A minibinder against very short patch repair endonuclease

The target is the very short patch repair endonuclease of Gammaproteobacteria, an enzyme that nicks DNA at T:G mismatches.

Target sequence: MQAIRGRDTRPELLVRKALHARGFRYRIAPATLAGKPDLWLPKYRAAVFVSGCFWHAHDCDRFRLPATRRDFWADKLSSNVRRDRKTLATLAKAGIRVLVIWECSLKGPGRLHQDLAVRLTETWLRSGSRFAAIDSEGLCCFSQPEYARMTGIITTV

Starting binder, 66 residues: MSELEKKVKAAKDSGRVNARITEAIADYIRREGDEEGNVEKVRKLLGDDETSELTLQLLITLLRDN

Predicted complex (target, then binder):
């Protein structure tokens, strides 16, 4: 799998810039929080992850195991998913609200219009909802951690 | 069933705050006029559960921001 390109706009930067422009204040990847969320918003007690669909094995059209070295990638990505699930459980136990914004909502052919993922994020932040995921279809809210929607799939070959 | 009612039913049936359907509702309301009347109609059709309230808040945000 090819390395990240230096000039490609990263989806987390899109979200950070848009929320900052709309008056939200956040910290980036605080060391004191499990998973080093892409945004930590203390005012809302909310951690926001902007998750790459390949690296986190999101169950969506953007995810496929690579054609070569499939056992290696299945093991690697399943390990990432297990770590993500532990992170979500840890944050939930700490009373922290969690939103996962999947890359497919921000980039690619199924993406939401430029502003919609950010507007969904604003709407969720101002709500009392505890857990949510944003994908190419919109926002789903959950009262407890929902591993099937907020983390990826465990892959097998 | 009216066009608005069909769109709101589709939004409810999606089981989420459906961004594309909510945007379509906003576009319909912009075309029809009577924004306050139609937003109130949408509110009543959606109901008061959490997903419906968030769908309504997204709709209002989309209408306000033009």
């Amino acid at each position: 799998m090819q390395a990240i390109r230096g000039r490609d706009t990263r989806p987390e930067l899109l979200v950070r810039k848009a929320l900052h422009a709309r008056g939200f204040r956040y910290r980036i990847a605080p060391a004191t929080l499990a998973g080093k969320p892409d945004l930590w918003l203390p005012k809302y007690r909310a951690a926001v992850f902007v998750s790459g669909c390949f690296w986190h094995a999101h169950d969506c059209d953007r995810f496929r195991l690579p054609a070569t070295r499939r056992d290696f990638w299945a093991d690697k990505l399943s390990s990432n998913v297990r770590r993500d699930r532990k992170t979500l459980a840890t944050l939930a136990k700490a009373g922290i609200r969690v939103l996962v914004i999947w890359e497919c909502s921000l980039k690619g052919p199924g993406r939401l219009h430029q502003d919609l993922a950010v507007r969904l994020t604003e709407t969720w932040l101002r709500s009392g909802s505890r857990f949510a995921a944003i994908d190419s279809e919109g926002l789903c809210c959950f009262s407890q951690p929902e591993y099937a929607r907020m983390t990826g799939i465990i892959t097998t070959v | 069933m009216s066009e608005l009612e069909k769109k709101v039913k589709a939004a409810k049936d999606s089981g989420r705050v459906n961004a594309r359907i909510t945007e379509a509702i906003a576009d319909y309301i912009r075309r029809e006029g009577d924004e306050e009347g139609n937003v109130e109609k949408v509110r009543k059709l959606l109901g008061d559960d959490e997903t419906s309230e968030l769908t309504l808040q997204l709709l209002i945000t989309l209408l306000r921001d033009n």

The site comprises a target helix bearing L116, R119, L120 and T123, strand residues including L139, C140 and C141, and nearby loops. Binder loop residues R16 and V17 lie against the strand region, while L54, L58 and L62, on the binder's fourth helix, face the target helix. Each design below makes replacements in the incumbent, the best binder so far, and is compared with it. All structures and outcomes are computed predictions, untested by experiment.

Incorporating L54→Y and L58→M is predicted to reduce affinity sharply. In the incumbent, L54 rests on the target's T123, and L58 on R119 and L120. The variant has no reliable placement on the target. A bulky phenol and a flexible thioether may fit this surface less well than two leucines, but their effects cannot be separated.

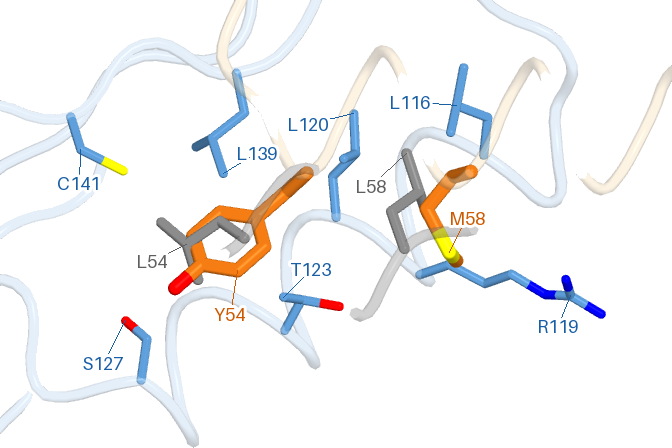
L54→Y and L58→M near target R119, L120 and T123, with old side chains gray, new ones orange and target residues blue. Throughout, dashed lines are the polar contacts of just the one model drawn; a bond that most other predictions lack is treated as absent in the text.

The design with R16→M and L54→E is modelled as a much weaker binder. Binder R16 forms a salt bridge with target D135 and touches E137 and C140, though it also lies near the like charge of R149. The pair removes that bridge and puts a carboxylate where leucine met T123, and no dependable binding geometry results.

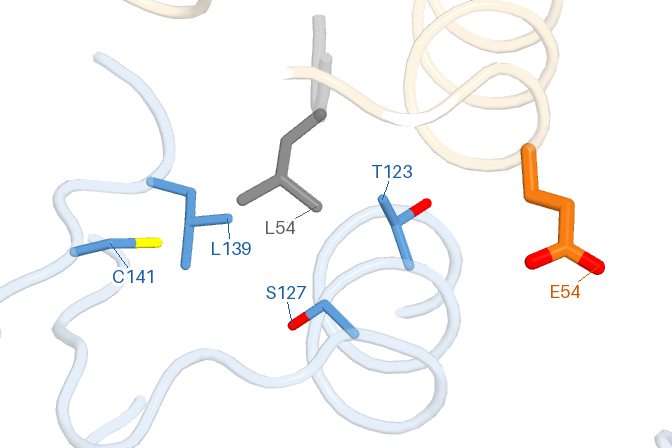
L54→E, laid onto the earlier design's pose, near target T123, S127 and L139.

The combination of L54→W and D65→N counts as a heavy loss for predicted binding. Asparagine lacks the charge for the salt bridge between binder D65 and target R119, and tryptophan needs far more room than leucine beside T123. Either could explain why the complex becomes uncertain.

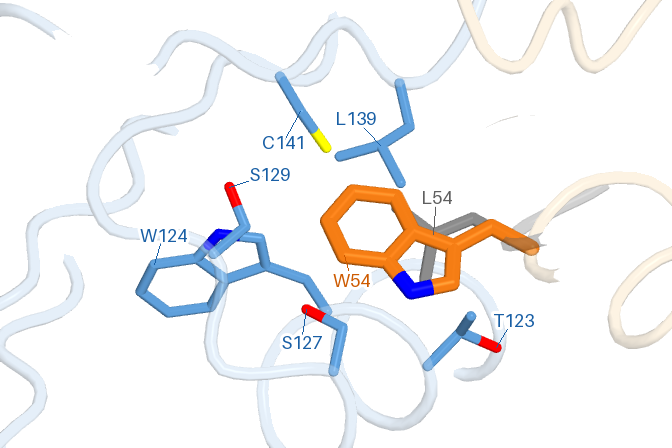
L54→W near target T123, W124 and S127.

With R16→M and L58→F, computed affinity falls steeply. The loop gives up its salt bridge to target D135, while a rigid ring replaces the leucine against R119 and L120. No trustworthy arrangement emerges, so there are no new contacts to interpret.

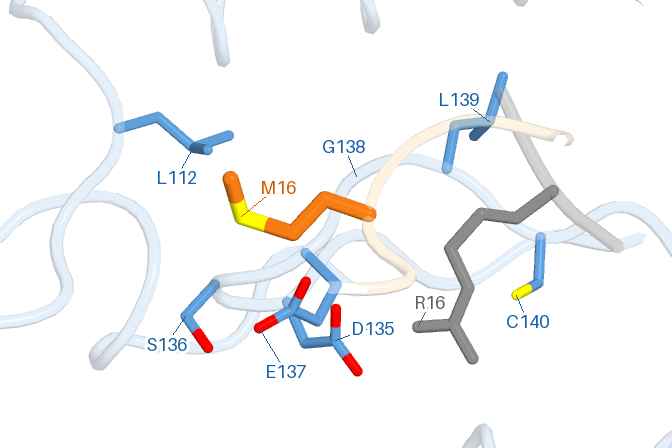
R16→M, laid onto the earlier design's pose, near target D135, E137 and C140.

Incorporating R16→M alone is expected to raise affinity. Methionine lies along target E137, G138, L139 and C140, extending the arginine's contact with this stretch. That fit, together with relief from repulsion by R149, apparently outweighs the lost salt bridge. M16 is carried forward, and its success suggests that L54→E and L58→F were the liabilities in the earlier pairs containing it.

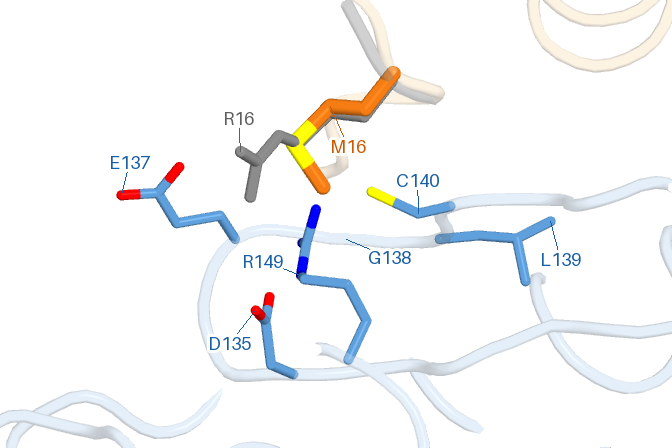
R16→M among target D135, E137, G138, L139, C140 and R149.

The design with R20→S and L58→T is predicted to bind far more weakly than this new incumbent. R20, on the binder's second helix, donates hydrogen bonds to the backbone of target G110, R111 and S136, whereas the short serine makes no lasting contact. T58 still meets R119 and L120 and adds a hydrogen bond to T123, but the binder shifts. Its E50, T51 and L54 gain contacts with target S129, C141 and W124, respectively, while M16 leaves E137, G138 and L139. The new contacts seem a poor exchange for those lost.

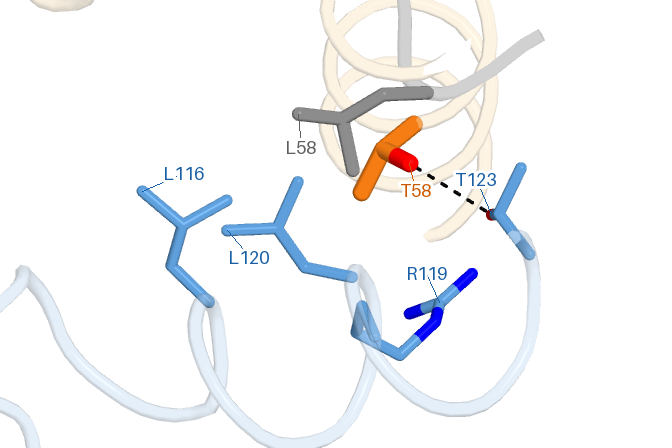
L58→T beside target L116, R119, L120 and T123.

Together, A19→L and R20→Q amount to a major setback for modelled binding. Binder A19 sits against target L112 and shares a backbone hydrogen bond with E137. Leucine may crowd that close approach, and glutamine lacks arginine's reach and charge for engaging several backbone carbonyls. The variant finds no well-defined position.

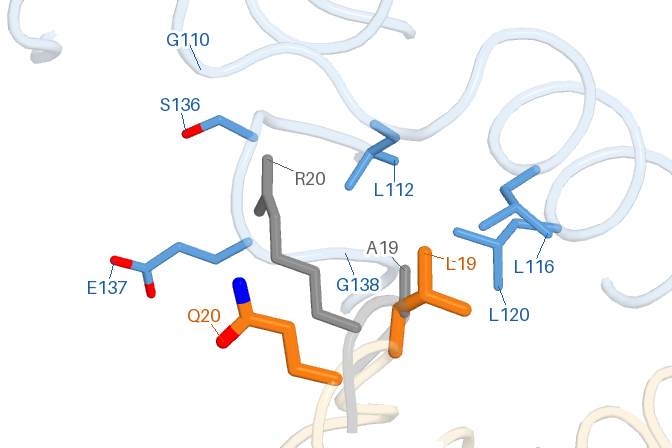
A19→L and R20→Q near target G110, L112, S136 and E137.

The L58→Y variant's predicted affinity drops greatly. This single replacement, where leucine meets target R119 and L120, is enough to leave the binding mode unresolved. The ring's bulk, or the cost of burying its hydroxyl, may be responsible.

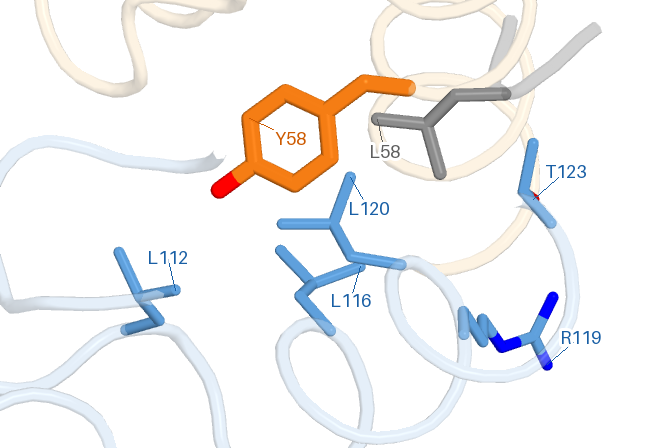
L58→Y near target L116, R119, L120 and T123.

Incorporating L54→S and L58→M is expected to weaken binding severely. Serine offers little of the nonpolar surface that leucine presents to target T123, and methionine again alters the contact with R119 and L120. No credible complex is obtained. Since L58→M also accompanied L54→Y, those two losses say little about the best size at position 54.

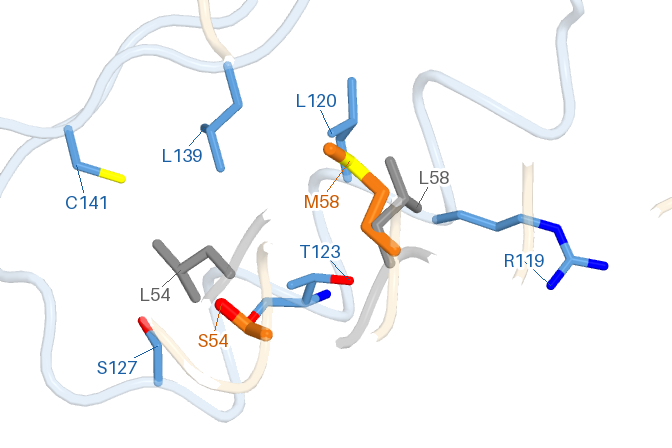
L54→S and L58→M, laid onto the earlier design's pose, near target R119, L120 and T123.

The design with V17→W and D65→E is a much poorer binder by prediction. Binder V17 nestles against target L120 and L139 and forms a backbone hydrogen bond with L139, a close pairing that an indole could disrupt. Glutamate keeps the charge that D65 offers R119 but lengthens the side chain. Tryptophan is the likelier culprit, although the uncertain structure cannot confirm it.

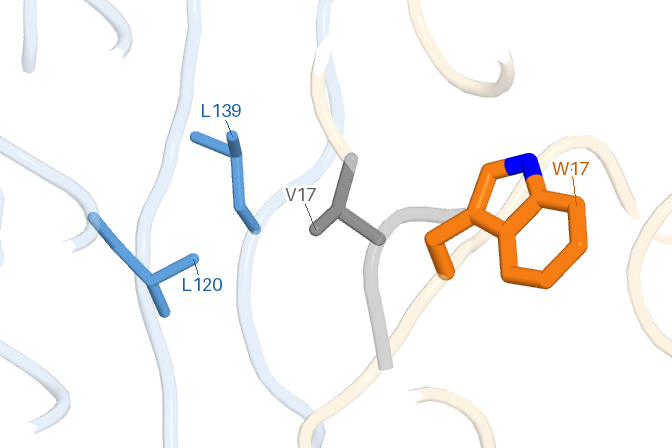
V17→W beside target L120 and L139.

The pair E50→A and L62→S registers as a large loss in computed affinity. Binder E50 only grazes target S129 and C141, whereas L62 lies against L116 and R119. Serine would remove most of that nonpolar contact, which may be why the variant cannot be placed reliably.

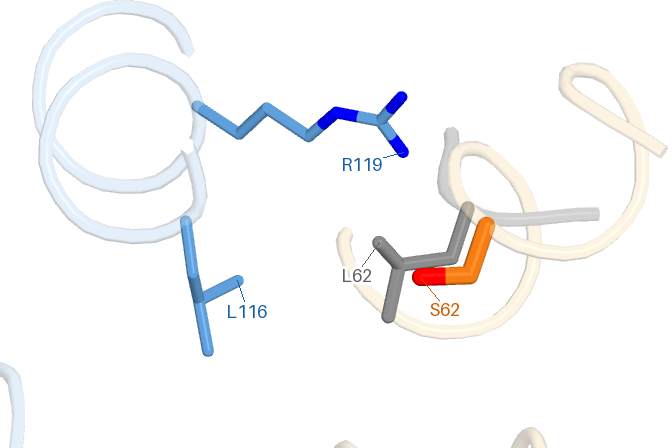
L62→S near target L116 and R119.

With E23→A and L62→G, predicted affinity decreases markedly. Alanine cannot keep the hydrogen bond from binder E23 to target H113 and offers less surface to L116. Glycine removes the L62 side chain and tends to destabilize helices. Both replacements strip cover from L116, and the binder's position becomes doubtful.

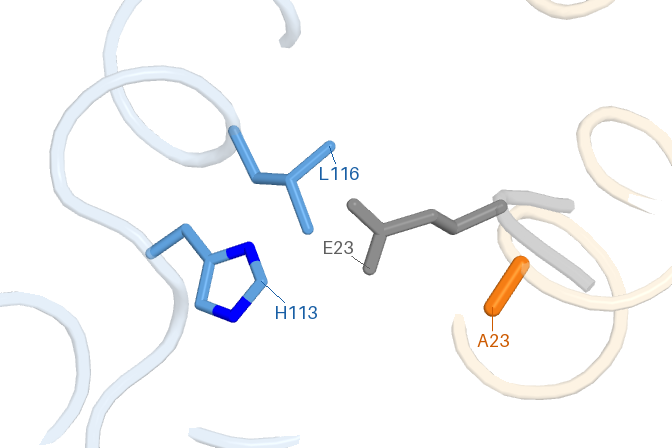
E23→A, laid onto the earlier design's pose, near target H113 and L116.

Incorporating E35→V and E50→I is predicted to boost affinity. Position 35, on the binder's third helix, has no persistent target contact before or after, and I50 merely brushes target S129. The contacts do not explain the gain, though removing two negative charges might contribute. Both replacements pass into the incumbent.

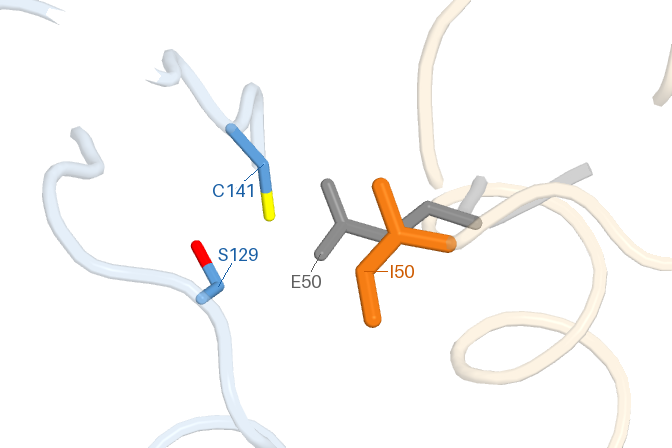
E50→I near target S129 and C141.

The design with V17→I and E23→D is modelled as a far weaker binder. I17 keeps both the backbone hydrogen bond and the side-chain contact with target L139 but loses L120, and the shorter D23 no longer reaches L116. The binder shifts, bringing its L62 against R119. Two conservative changes thus cost contacts with two target leucines, suggesting that exact shape matters here.

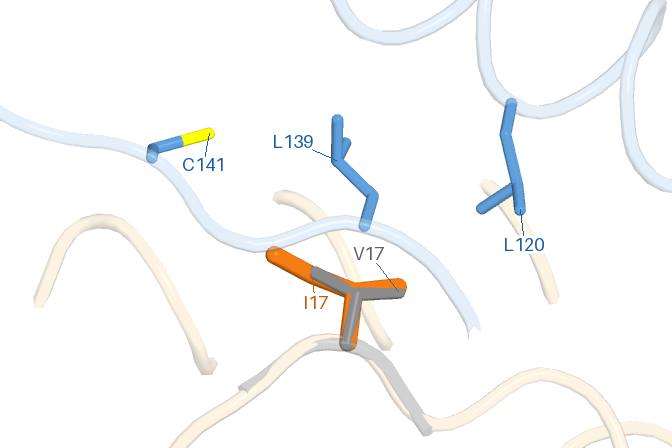
V17→I near target L120, L139 and C141.

Combining N18→M and L54→R is strongly unfavorable for predicted binding. Binder loop residue N18 has only a glancing contact with target E137, while L54 now rests on both T123 and S127. A long, charged arginine may suit that spot poorly, but the variant yields no convincing complex, and methionine's share is unknown.

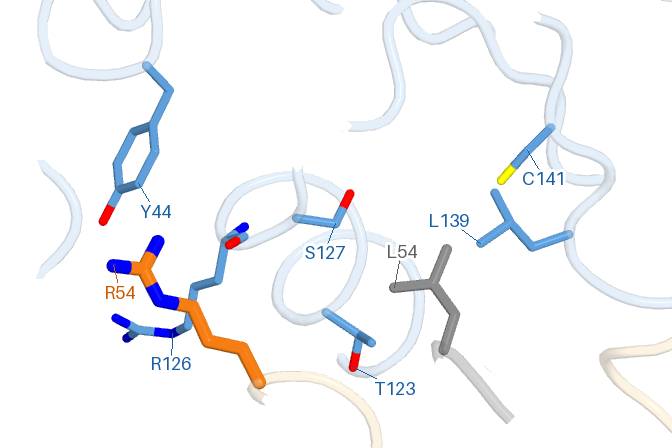
L54→R, laid onto the earlier design's pose, near target T123, R126 and S127.

With E23→L and L58→F, computed affinity increases. Where L58 met target L116 and L120, F58 spans R119, L120 and T123. L23 touches Q114 and L116 only lightly, yet nearby A19 gains contact with L112, and R20 forms hydrogen bonds to the backbone of G110 and R111, contacts the incumbent had lacked. Both replacements are carried forward, and neither can take sole credit. Phenylalanine fared badly in a binder that still had E23, E35 and E50, so its value appears to depend on the rest of the sequence.

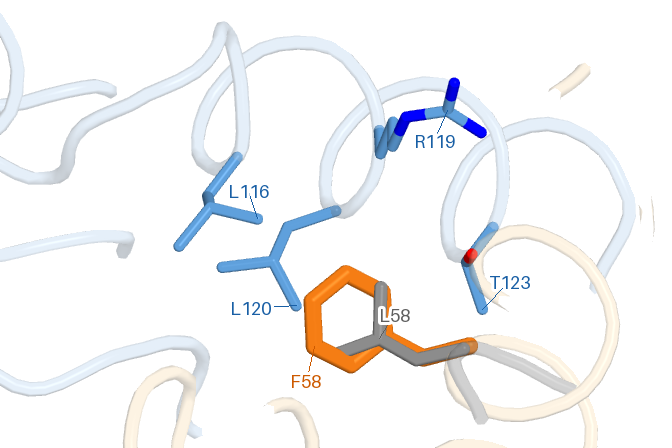
L58→F against target L116, R119, L120 and T123.

Incorporating T22→V and N38→L is expected to leave affinity about the same. These positions, on the binder's second and third helices, make no sustained target contact in either form. Elsewhere, I50 settles against target S129 and R20 loses its hydrogen bond to R111. The added nonpolar surface brings no evident benefit, and the incumbent stands.

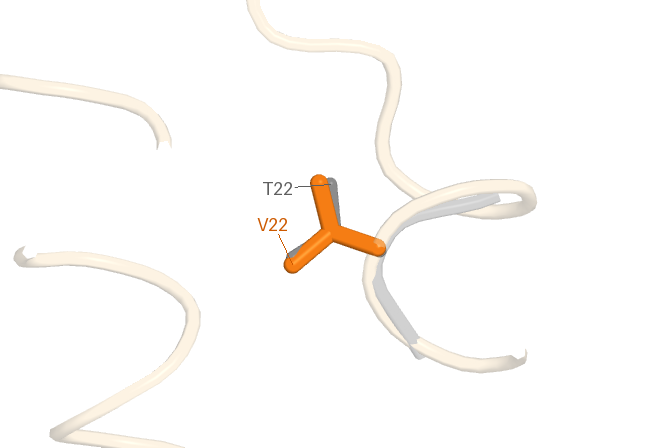
T22→V, with no target residue close enough to be drawn.

The best design overall carries R16→M, E23→L, E35→V, E50→I and L58→F. It is predicted to bind far better than the starting sequence, with a confidently modelled interface.

Final binder: MSELEKKVKAAKDSGMVNARITLAIADYIRREGDVEGNVEKVRKLLGDDITSELTLQFLITLLRDN

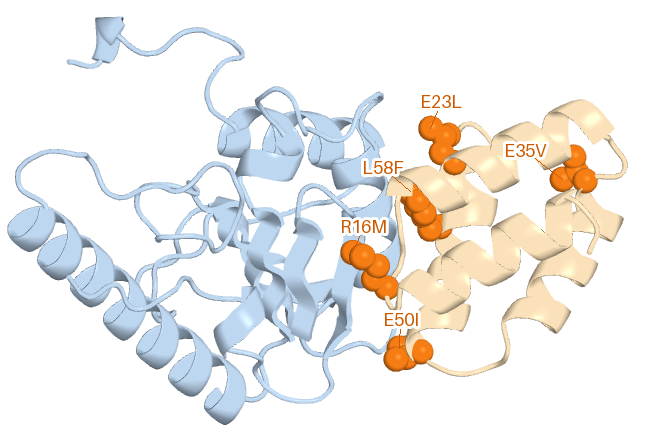
The final complex, with the target pale blue, the binder pale orange and side chains that differ from the start shown as orange spheres.

The predictions favor a binder that holds the target's strand region and helix together. At the strand, binder position 16 does better with uncharged methionine than with arginine, following target E137 through C140. Compact V17 meets L120 and L139, and the backbones of V17 and A19 bond to L139 and E137, respectively. The small A19 side chain touches L112, while the long, charged R20 reaches the backbone of G110, R111 and S136.

Along the target helix, the predictions favor nonpolar side chains of the right shape: binder L54 against T123 and S127, and F58 against R119, L120 and T123, with T61 adding a backbone hydrogen bond to R119. Phenylalanine is supported only in company with L23, V35 and I50, and tyrosine at 58 is the one replacement shown to be harmful on its own. The predictions also argue against enlarging 17 or 19, shortening 20, reducing 62 to serine or glycine, and replacing L54 with aromatic, charged or small polar residues, although each of these cautions rests on paired replacements.